Designing a minibinder for nascent polypeptide-associated complex protein

The target is nascent polypeptide-associated complex protein: MMPGGMNPKKMKQMMNKLGMSMEPIEGVTRVTIEARDGTYIFEEAEVVGMTMQGVTTYQLTGTPRLQPVKILDSAPVEVEISEDDVQLVAMQANVSEEAARAALKETNGDIAEAIMKIGMQ

The starting binder is: STEAERAARRQRNFRFVIRIARFVIERLNKVLDEEGAGEFAPLLLKVTNWFLNLVKNARAIAIKTGEEETVKKLEALIEGLEAVVEKIKSS

Predicted complex (target, then binder):
């Protein structure tokens, strides 16, 4: 959305002179950010993109609500554990890959916690 | 992702923010020096404040992660952007 009262064509020409393009995202209804501590949900948000030298950055304006991590279902969910993570834990904790895999399973894929758990044994 | 991978992404992001902020300061000063702000003052302030927020957020991250040299660079860029704000207001 352009500042009021100014010719949109002139604004675009000035932005081009600055080497950038500002693109508001029209019609945003919801923004969702999935993070380790839960999901942040913006029911009303304004999102503006700024493209410069082929890279776009975004500014998000709004007030989220936090939907916490779903605790009840975490135990039955099979965590996919990569072999790279297993090798890292095994090397850091000086244990077999079987022990590292077991620790990663018990900590739901958390490498740091798995290493700490093994070290406290 | 590993801590090393996260640190590498942070360094790339810091370098990117520093590069675009330097470029934007140069372009803003060129326009202001050659033409002044004129009717574009509200737009130029909006652009400058957009990058001020970006650089200040990057500085907050650099402080939290102990990146002292990066903090110094970002603080210099903040000063440059604040000088642009003052130039817009005076032109």
């Amino acid at each position: 959305m352009m500042p009021g009262g100014m010719n949109p064509k002139k604004m675009k020409q000035m932005m081009n002179k600055l080497g950038m393009s500002m693109e508001p995202i029209e019609g945003v209804t919801r923004v969702t950010i999935e993070a380790r501590d839960g999901t942040y949900i913006f029911e009303e948000a304004e999102v503006v993109g700024m493209t410069m030298q082929g890279v776009t950055t975004y500014q998000l304006t709004g007030t989220p609500r936090l939907q916490p991590v779903k605790i009840l279902d975490s135990a039955p969910v099979e965590v996919e554990i990569s072999e790279d993570d297993v090798q890292l834990v095994a090397m850091q904790a000086n244990v077999s890959e079987e022990a590292a895999r077991a620790a990663l399973k018990e900590t739901n894929g958390d490498i740091a916690e798995a290493i700490m758990k093994i070290g406290m044994q | 992702s590993t801590e090393a991978e996260r640190a590498a992404r942070r360094q790339r992001n810091f370098r990117f923010v520093i590069r675009i902020a330097r470029f934007v300061i140069e372009r803003l000063n060129k326009v202001l020096d050659e033409e002044g702000a004129g009717e574009f003052a509200p737009l130029l302030l909006k652009v400058t404040n957009w990058f001020l927020n970006l650089v200040k957020n990057a500085r907050a991250i650099a402080i939290k992660t102990g990146e002292e040299e990066t903090v110094k660079k970002l603080e210099a860029l903040i000063e440059g952007l604040e000088a642009v704000v003052e130039k817009i207001k005076s032109s």

All structures and shifts in binding described here are computed predictions, not measurements.

1. In the starting binder, our first incumbent, Glu35 on helix 1 forms a salt bridge with target Lys17. Is E35Q predicted to be an improvement? No, the two are roughly equal, and the incumbent stays. Glutamine hydrogen-bonds to the same lysine, which may make up for the lost charge.

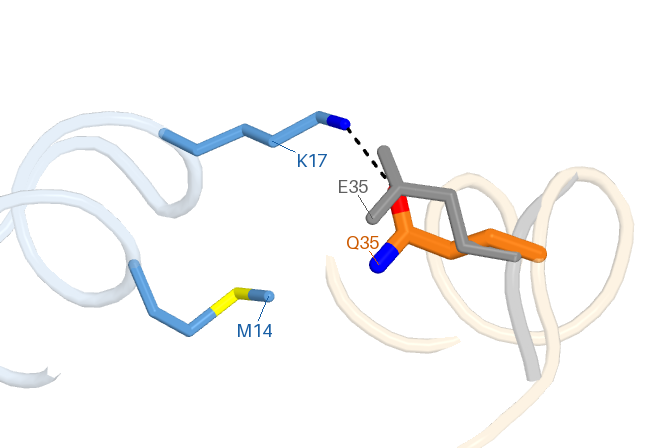
E35Q near target Met14 and Lys17, with the old side chain gray, the new one orange and target residues blue. Throughout, dashed lines are the polar contacts of just the one model drawn; the text goes by what most predictions agree on, which may be fewer bonds.

2. Binder Asn53, on helix 2, only grazes target Gln59. How does N53Q compare in predicted affinity? It matches the incumbent closely and is not kept. The longer amide finds no lasting contact, so it appears to add nothing.

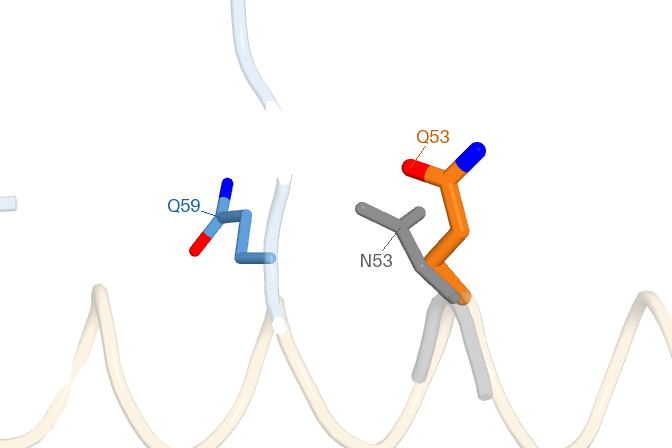
N53Q beside target Gln59.

3. Leu43, on the binder's helix 2, rests against target Met11, Met14 and Met15. Might L43P bind more poorly? Yes, poorer binding is expected, and the candidate is dropped. It cannot be placed reliably on the target. Proline lacks a backbone amide hydrogen and probably disturbs the helix.

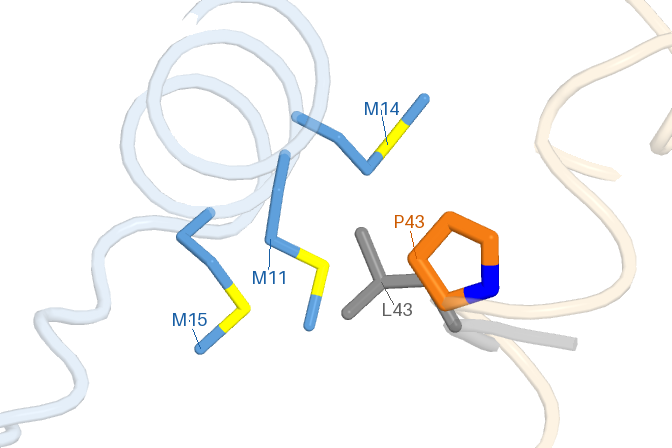
L43P with target Met11, Met14 and Met15.

4. Binder Arg27, on helix 1, hydrogen-bonds to the backbone of target Lys17 and lies against target Leu18. Is R27G predicted to improve on the incumbent? No, it is a step backward. Its position on the target is uncertain, but glycine has no side chain to make either contact and may also loosen the helix.

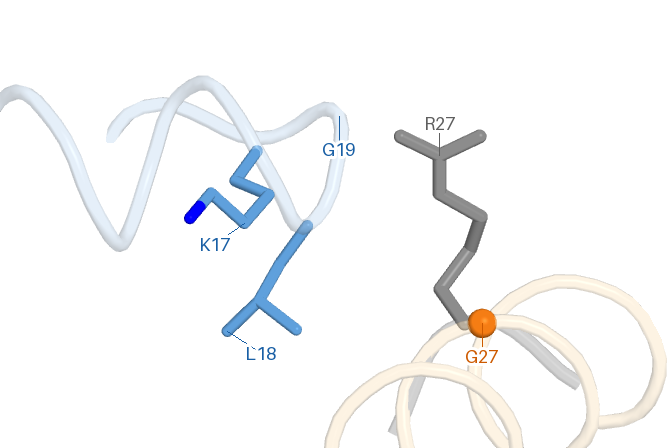
R27G laid onto the incumbent's pose, with target Lys17, Leu18 and Gly19.

5. Val47, on the binder's helix 2, touches target Met15 and Met20. How does V47I compare? Predicted affinity is about the same, so valine stays. Isoleucine meets the same methionines, while binder Ile20 loses target Met52. The site seems to accept the extra carbon without rewarding it.

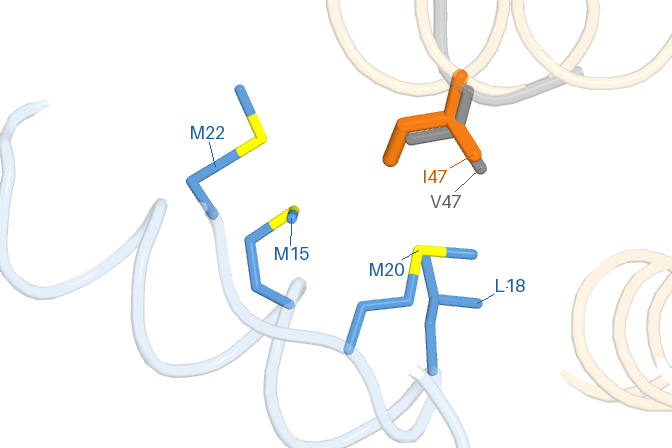
V47I among target Met15, Leu18, Met20 and Met22.

6. Might R27L, which replaces the binder arginine that contacts target Lys17 and Leu18, weaken binding? Yes, weaker binding is predicted, and arginine stays. No dependable bound arrangement emerges. Leucine favors helices and is hydrophobic, so those qualities alone appear insufficient here.

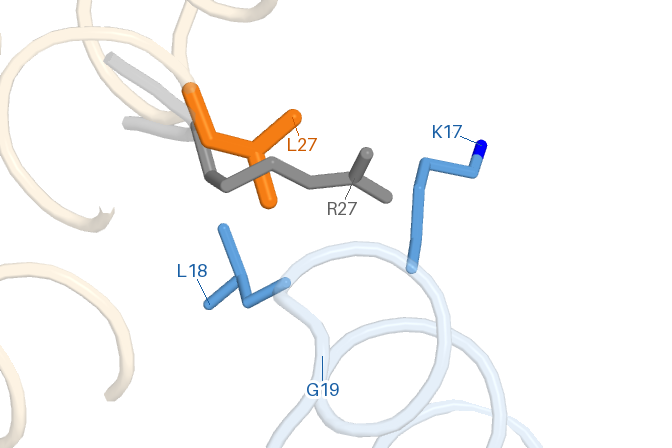
R27L overlaid on the incumbent's pose, near target Lys17, Leu18 and Gly19.

7. R27I puts a beta-branched side chain in place of that same arginine, beside target Lys17 and Leu18. Is it a predicted improvement? No, it ranks below the incumbent, and its placement is again unresolved. Glycine, leucine and isoleucine all lack arginine's reach, charge and side-chain hydrogen bonding, so losing the bond to the target backbone is a plausible common cause.

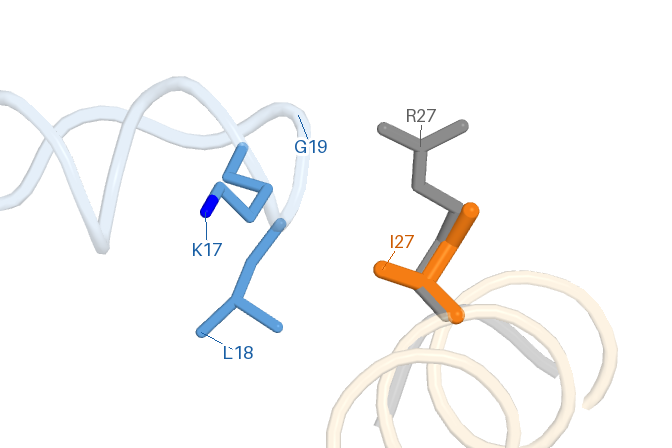
R27I superimposed on the incumbent's pose, with target Lys17, Leu18 and Gly19.

8. Binder Phe16, on helix 1, leans on target Val55. How does F16T compare in predicted affinity? It outperforms the incumbent by a wide margin and takes its place. Thr16 still touches Val55. Binder Ile20 now reaches that valine too, binder Lys46 meets target Met1, and binder Trp50 hydrogen-bonds to target Thr57. The smaller side chain may let the helices settle better against the target's strands.

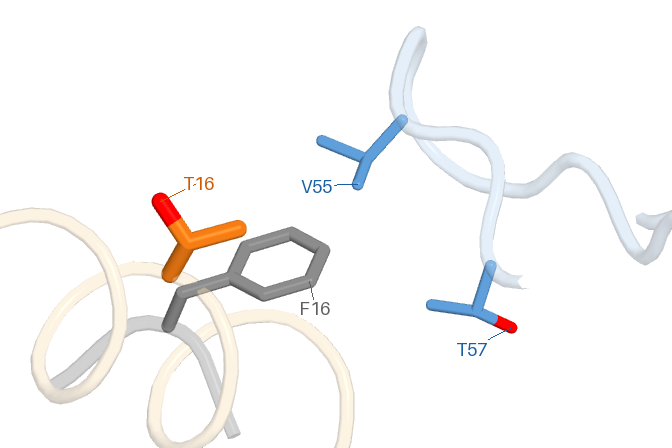
F16T beside target Val55 and Thr57.

9. In the new incumbent, Arg6 on helix 1 sits near the like-charged target Arg36, Ile20 touches target Val55, and Leu43 contacts target Met2, Met11, Met14 and Met15. Might R6K+I20L+L43M bind more poorly? Yes, poorer binding is expected, and the candidate is set aside. Lys6 retains the like charge, Leu20 adds target Met52, and Met43 loses target Met2. Binder Val24, Lys46 and Val47 lose target Met20, Met1 and Met15, respectively. This candidate alone cannot show which change is responsible.

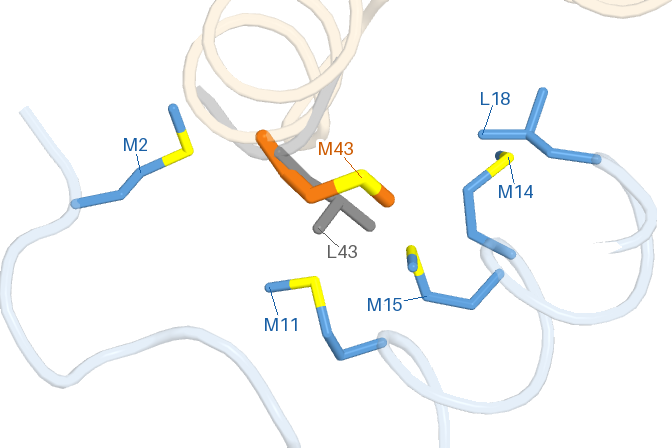
L43M, from the combined candidate, with target Met2, Met11, Met14, Met15 and Leu18.

10. Is L43M alone, replacing the binder leucine in that methionine cluster, predicted to be an improvement? No, it is a step backward, and leucine stays. Met43 keeps only target Met14 and Met15, and binder Val47 again loses Met15. Branched leucine probably fills this space better than flexible methionine, which could also account for the previous result.

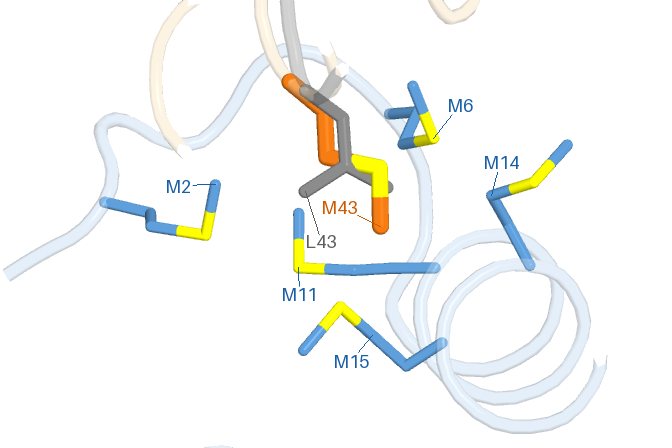
L43M alone, with target Met2, Met6, Met11, Met14 and Met15.

11. Binder Arg27 contacts target Lys17 and Leu18, Glu39 in the binder's loop forms a salt bridge with target Lys10, and Phe51 on helix 2 lies against target Met20, Met50 and Met52. How does R27Y+E39N+F51V compare? Its predicted affinity falls far short of the incumbent's. Tyr27 touches target Met14, Lys17 and Leu18 without the backbone bond, Asn39 has no stable partner, and Val51 keeps only Met52. The binder shifts, with its Phe23 moving from target Met52 to Lys17 and Leu18. Losing several anchors together may explain this, though no single change can be blamed.

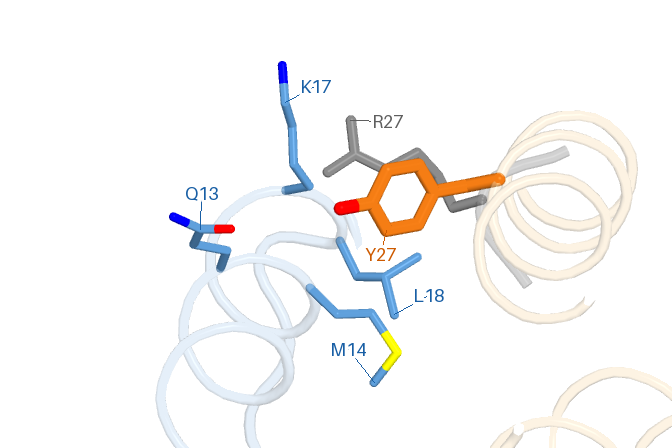
R27Y with target Gln13, Met14, Lys17 and Leu18, the old binder laid onto the new pose.

12. Binder Phe23, on helix 1, touches target Met52 and Gln53, Glu35 pairs with target Lys17, and Phe40 on helix 2 covers target Met6, Lys10 and Met14. Might F23N+E35T+F40I weaken binding? Yes, much weaker binding is predicted, and the incumbent stands. Asn23 keeps the old partners, but Thr35 loses the salt bridge and Ile40 loses Lys10. Despite some new contacts elsewhere, binder Ile20, Leu28 and Val31 part from target Val55, Leu18 and Met14, respectively. Thinner hydrophobic packing may contribute, but the changes cannot be separated.

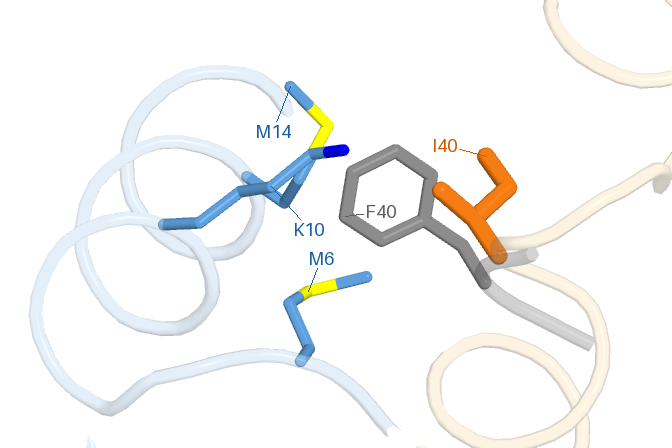
F40I with target Met6, Lys10 and Met14.

13. Binder Phe51 sits against target Met20, Met50 and Met52. Is F51L predicted to be an improvement? No, it is roughly equal, and phenylalanine stays. Leucine merely brushes Met52. Binder Val47 gains target Leu18, while binder Trp50 trades its hydrogen bond to target Thr57 for a backbone one with Gln59. These adjustments may compensate, though the contacts do not clearly explain why the lost packing costs so little.

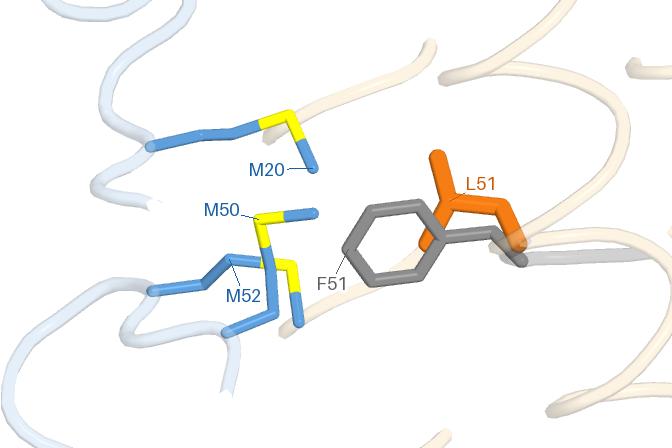
F51L among target Met20, Met50 and Met52.

14. F23V removes the binder ring that rests on target Met52 and Gln53. How does it compare in predicted affinity? It outperforms the incumbent and is carried forward with F16T. Valine keeps both partners. Binder Arg27 now hydrogen-bonds to the backbone of target Leu18 and reaches Met52, and binder Trp50 gains target Met22. As at position 16, less bulk may help neighboring residues fit.

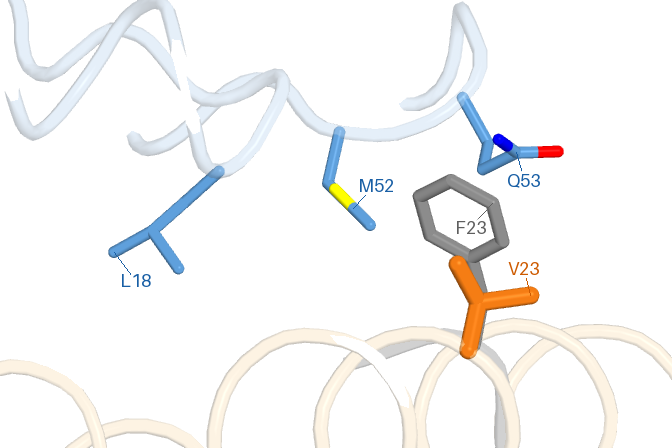
F23V with target Leu18, Met52 and Gln53.

15. On the binder's helix 1, Ile20 touches target Met52 and Val55, and Val24 touches target Met20 and Met52. On helix 2, Trp50 spans target Met22, Val48, Gly49, Met50, Tyr58 and Gln59 and hydrogen-bonds to Thr57. Might I20L+V24A+W50F bind more poorly? No, it is predicted to bind better and becomes the incumbent. Leu20 keeps the old partners, while Ala24 hardly reaches its own. Phe50 lies on target Met22, Val48, Met50, Thr57 and Gln59, with a backbone hydrogen bond to Gln59. Binder Asn53 also bonds to Gln59, and target Met52 gains binder Phe51 while losing Arg27. The smaller side chains may seat better together, but the credit belongs to the whole set.

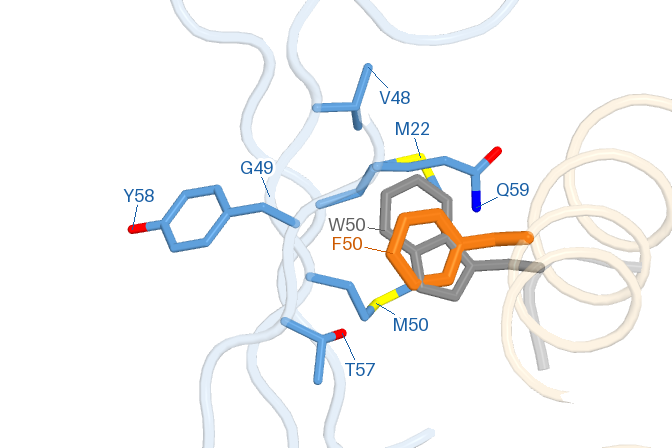
W50F with target Met22, Val48, Met50, Thr57 and Gln59.

16. Binder Arg6 still lies near the positive charge of target Arg36. Is R6A predicted to be an improvement? No, it is roughly equal and is not adopted. Alanine makes no lasting target contact, and binder Val47 picks up target Met50. Any repulsion between the arginines appears to matter little.

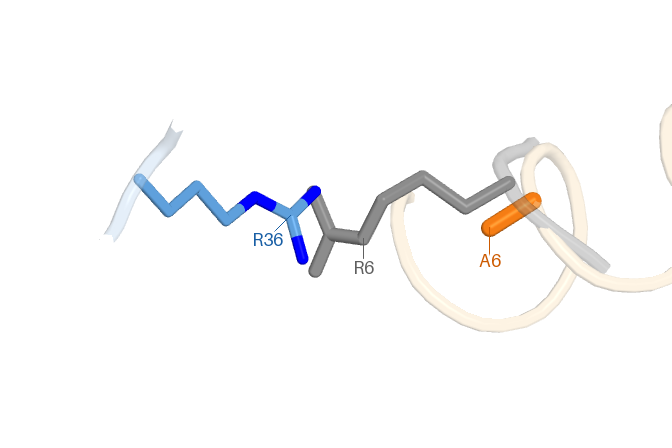
R6A near target Arg36.

The best design overall carries F16T+I20L+F23V+V24A+W50F and is predicted to bind far better than the start, with a confidently modelled interface.

Its sequence is: STEAERAARRQRNFRTVIRLARVAIERLNKVLDEEGAGEFAPLLLKVTNFFLNLVKNARAIAIKTGEEETVKKLEALIEGLEAVVEKIKSS

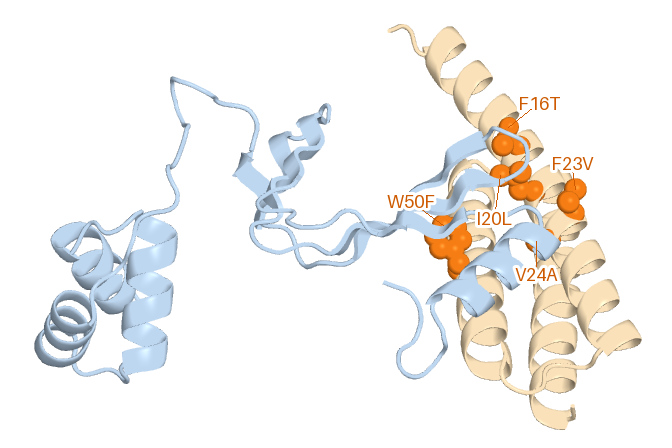
The final complex, with the target pale blue, the binder pale orange and side chains that differ from the start as orange spheres.

The predictions favor a hydrophobic binder face fitted to this target's many methionines. Binder Leu28, Val31, Phe40, Leu43, Leu44 and Val47 cover the target's helical region around Met14, Met15 and Leu18, with leucine preferred at 43. Against the target's strands, more bulk is not necessarily better: threonine at binder position 16 and valine at 23 each beat phenylalanine, and Leu20, Ala24 and Phe50 are favored as a group. Position 47 accepts valine or isoleucine, and 51 phenylalanine or leucine.

Among the binder's polar residues, the predictions most clearly favor keeping Arg27, which reaches the target backbone. Glu35 and Glu39 pair with target lysines, although glutamine serves about as well at 35. They argue against proline or methionine at 43, glycine or aliphatic side chains at 27, and giving up salt bridges and aromatic packing together.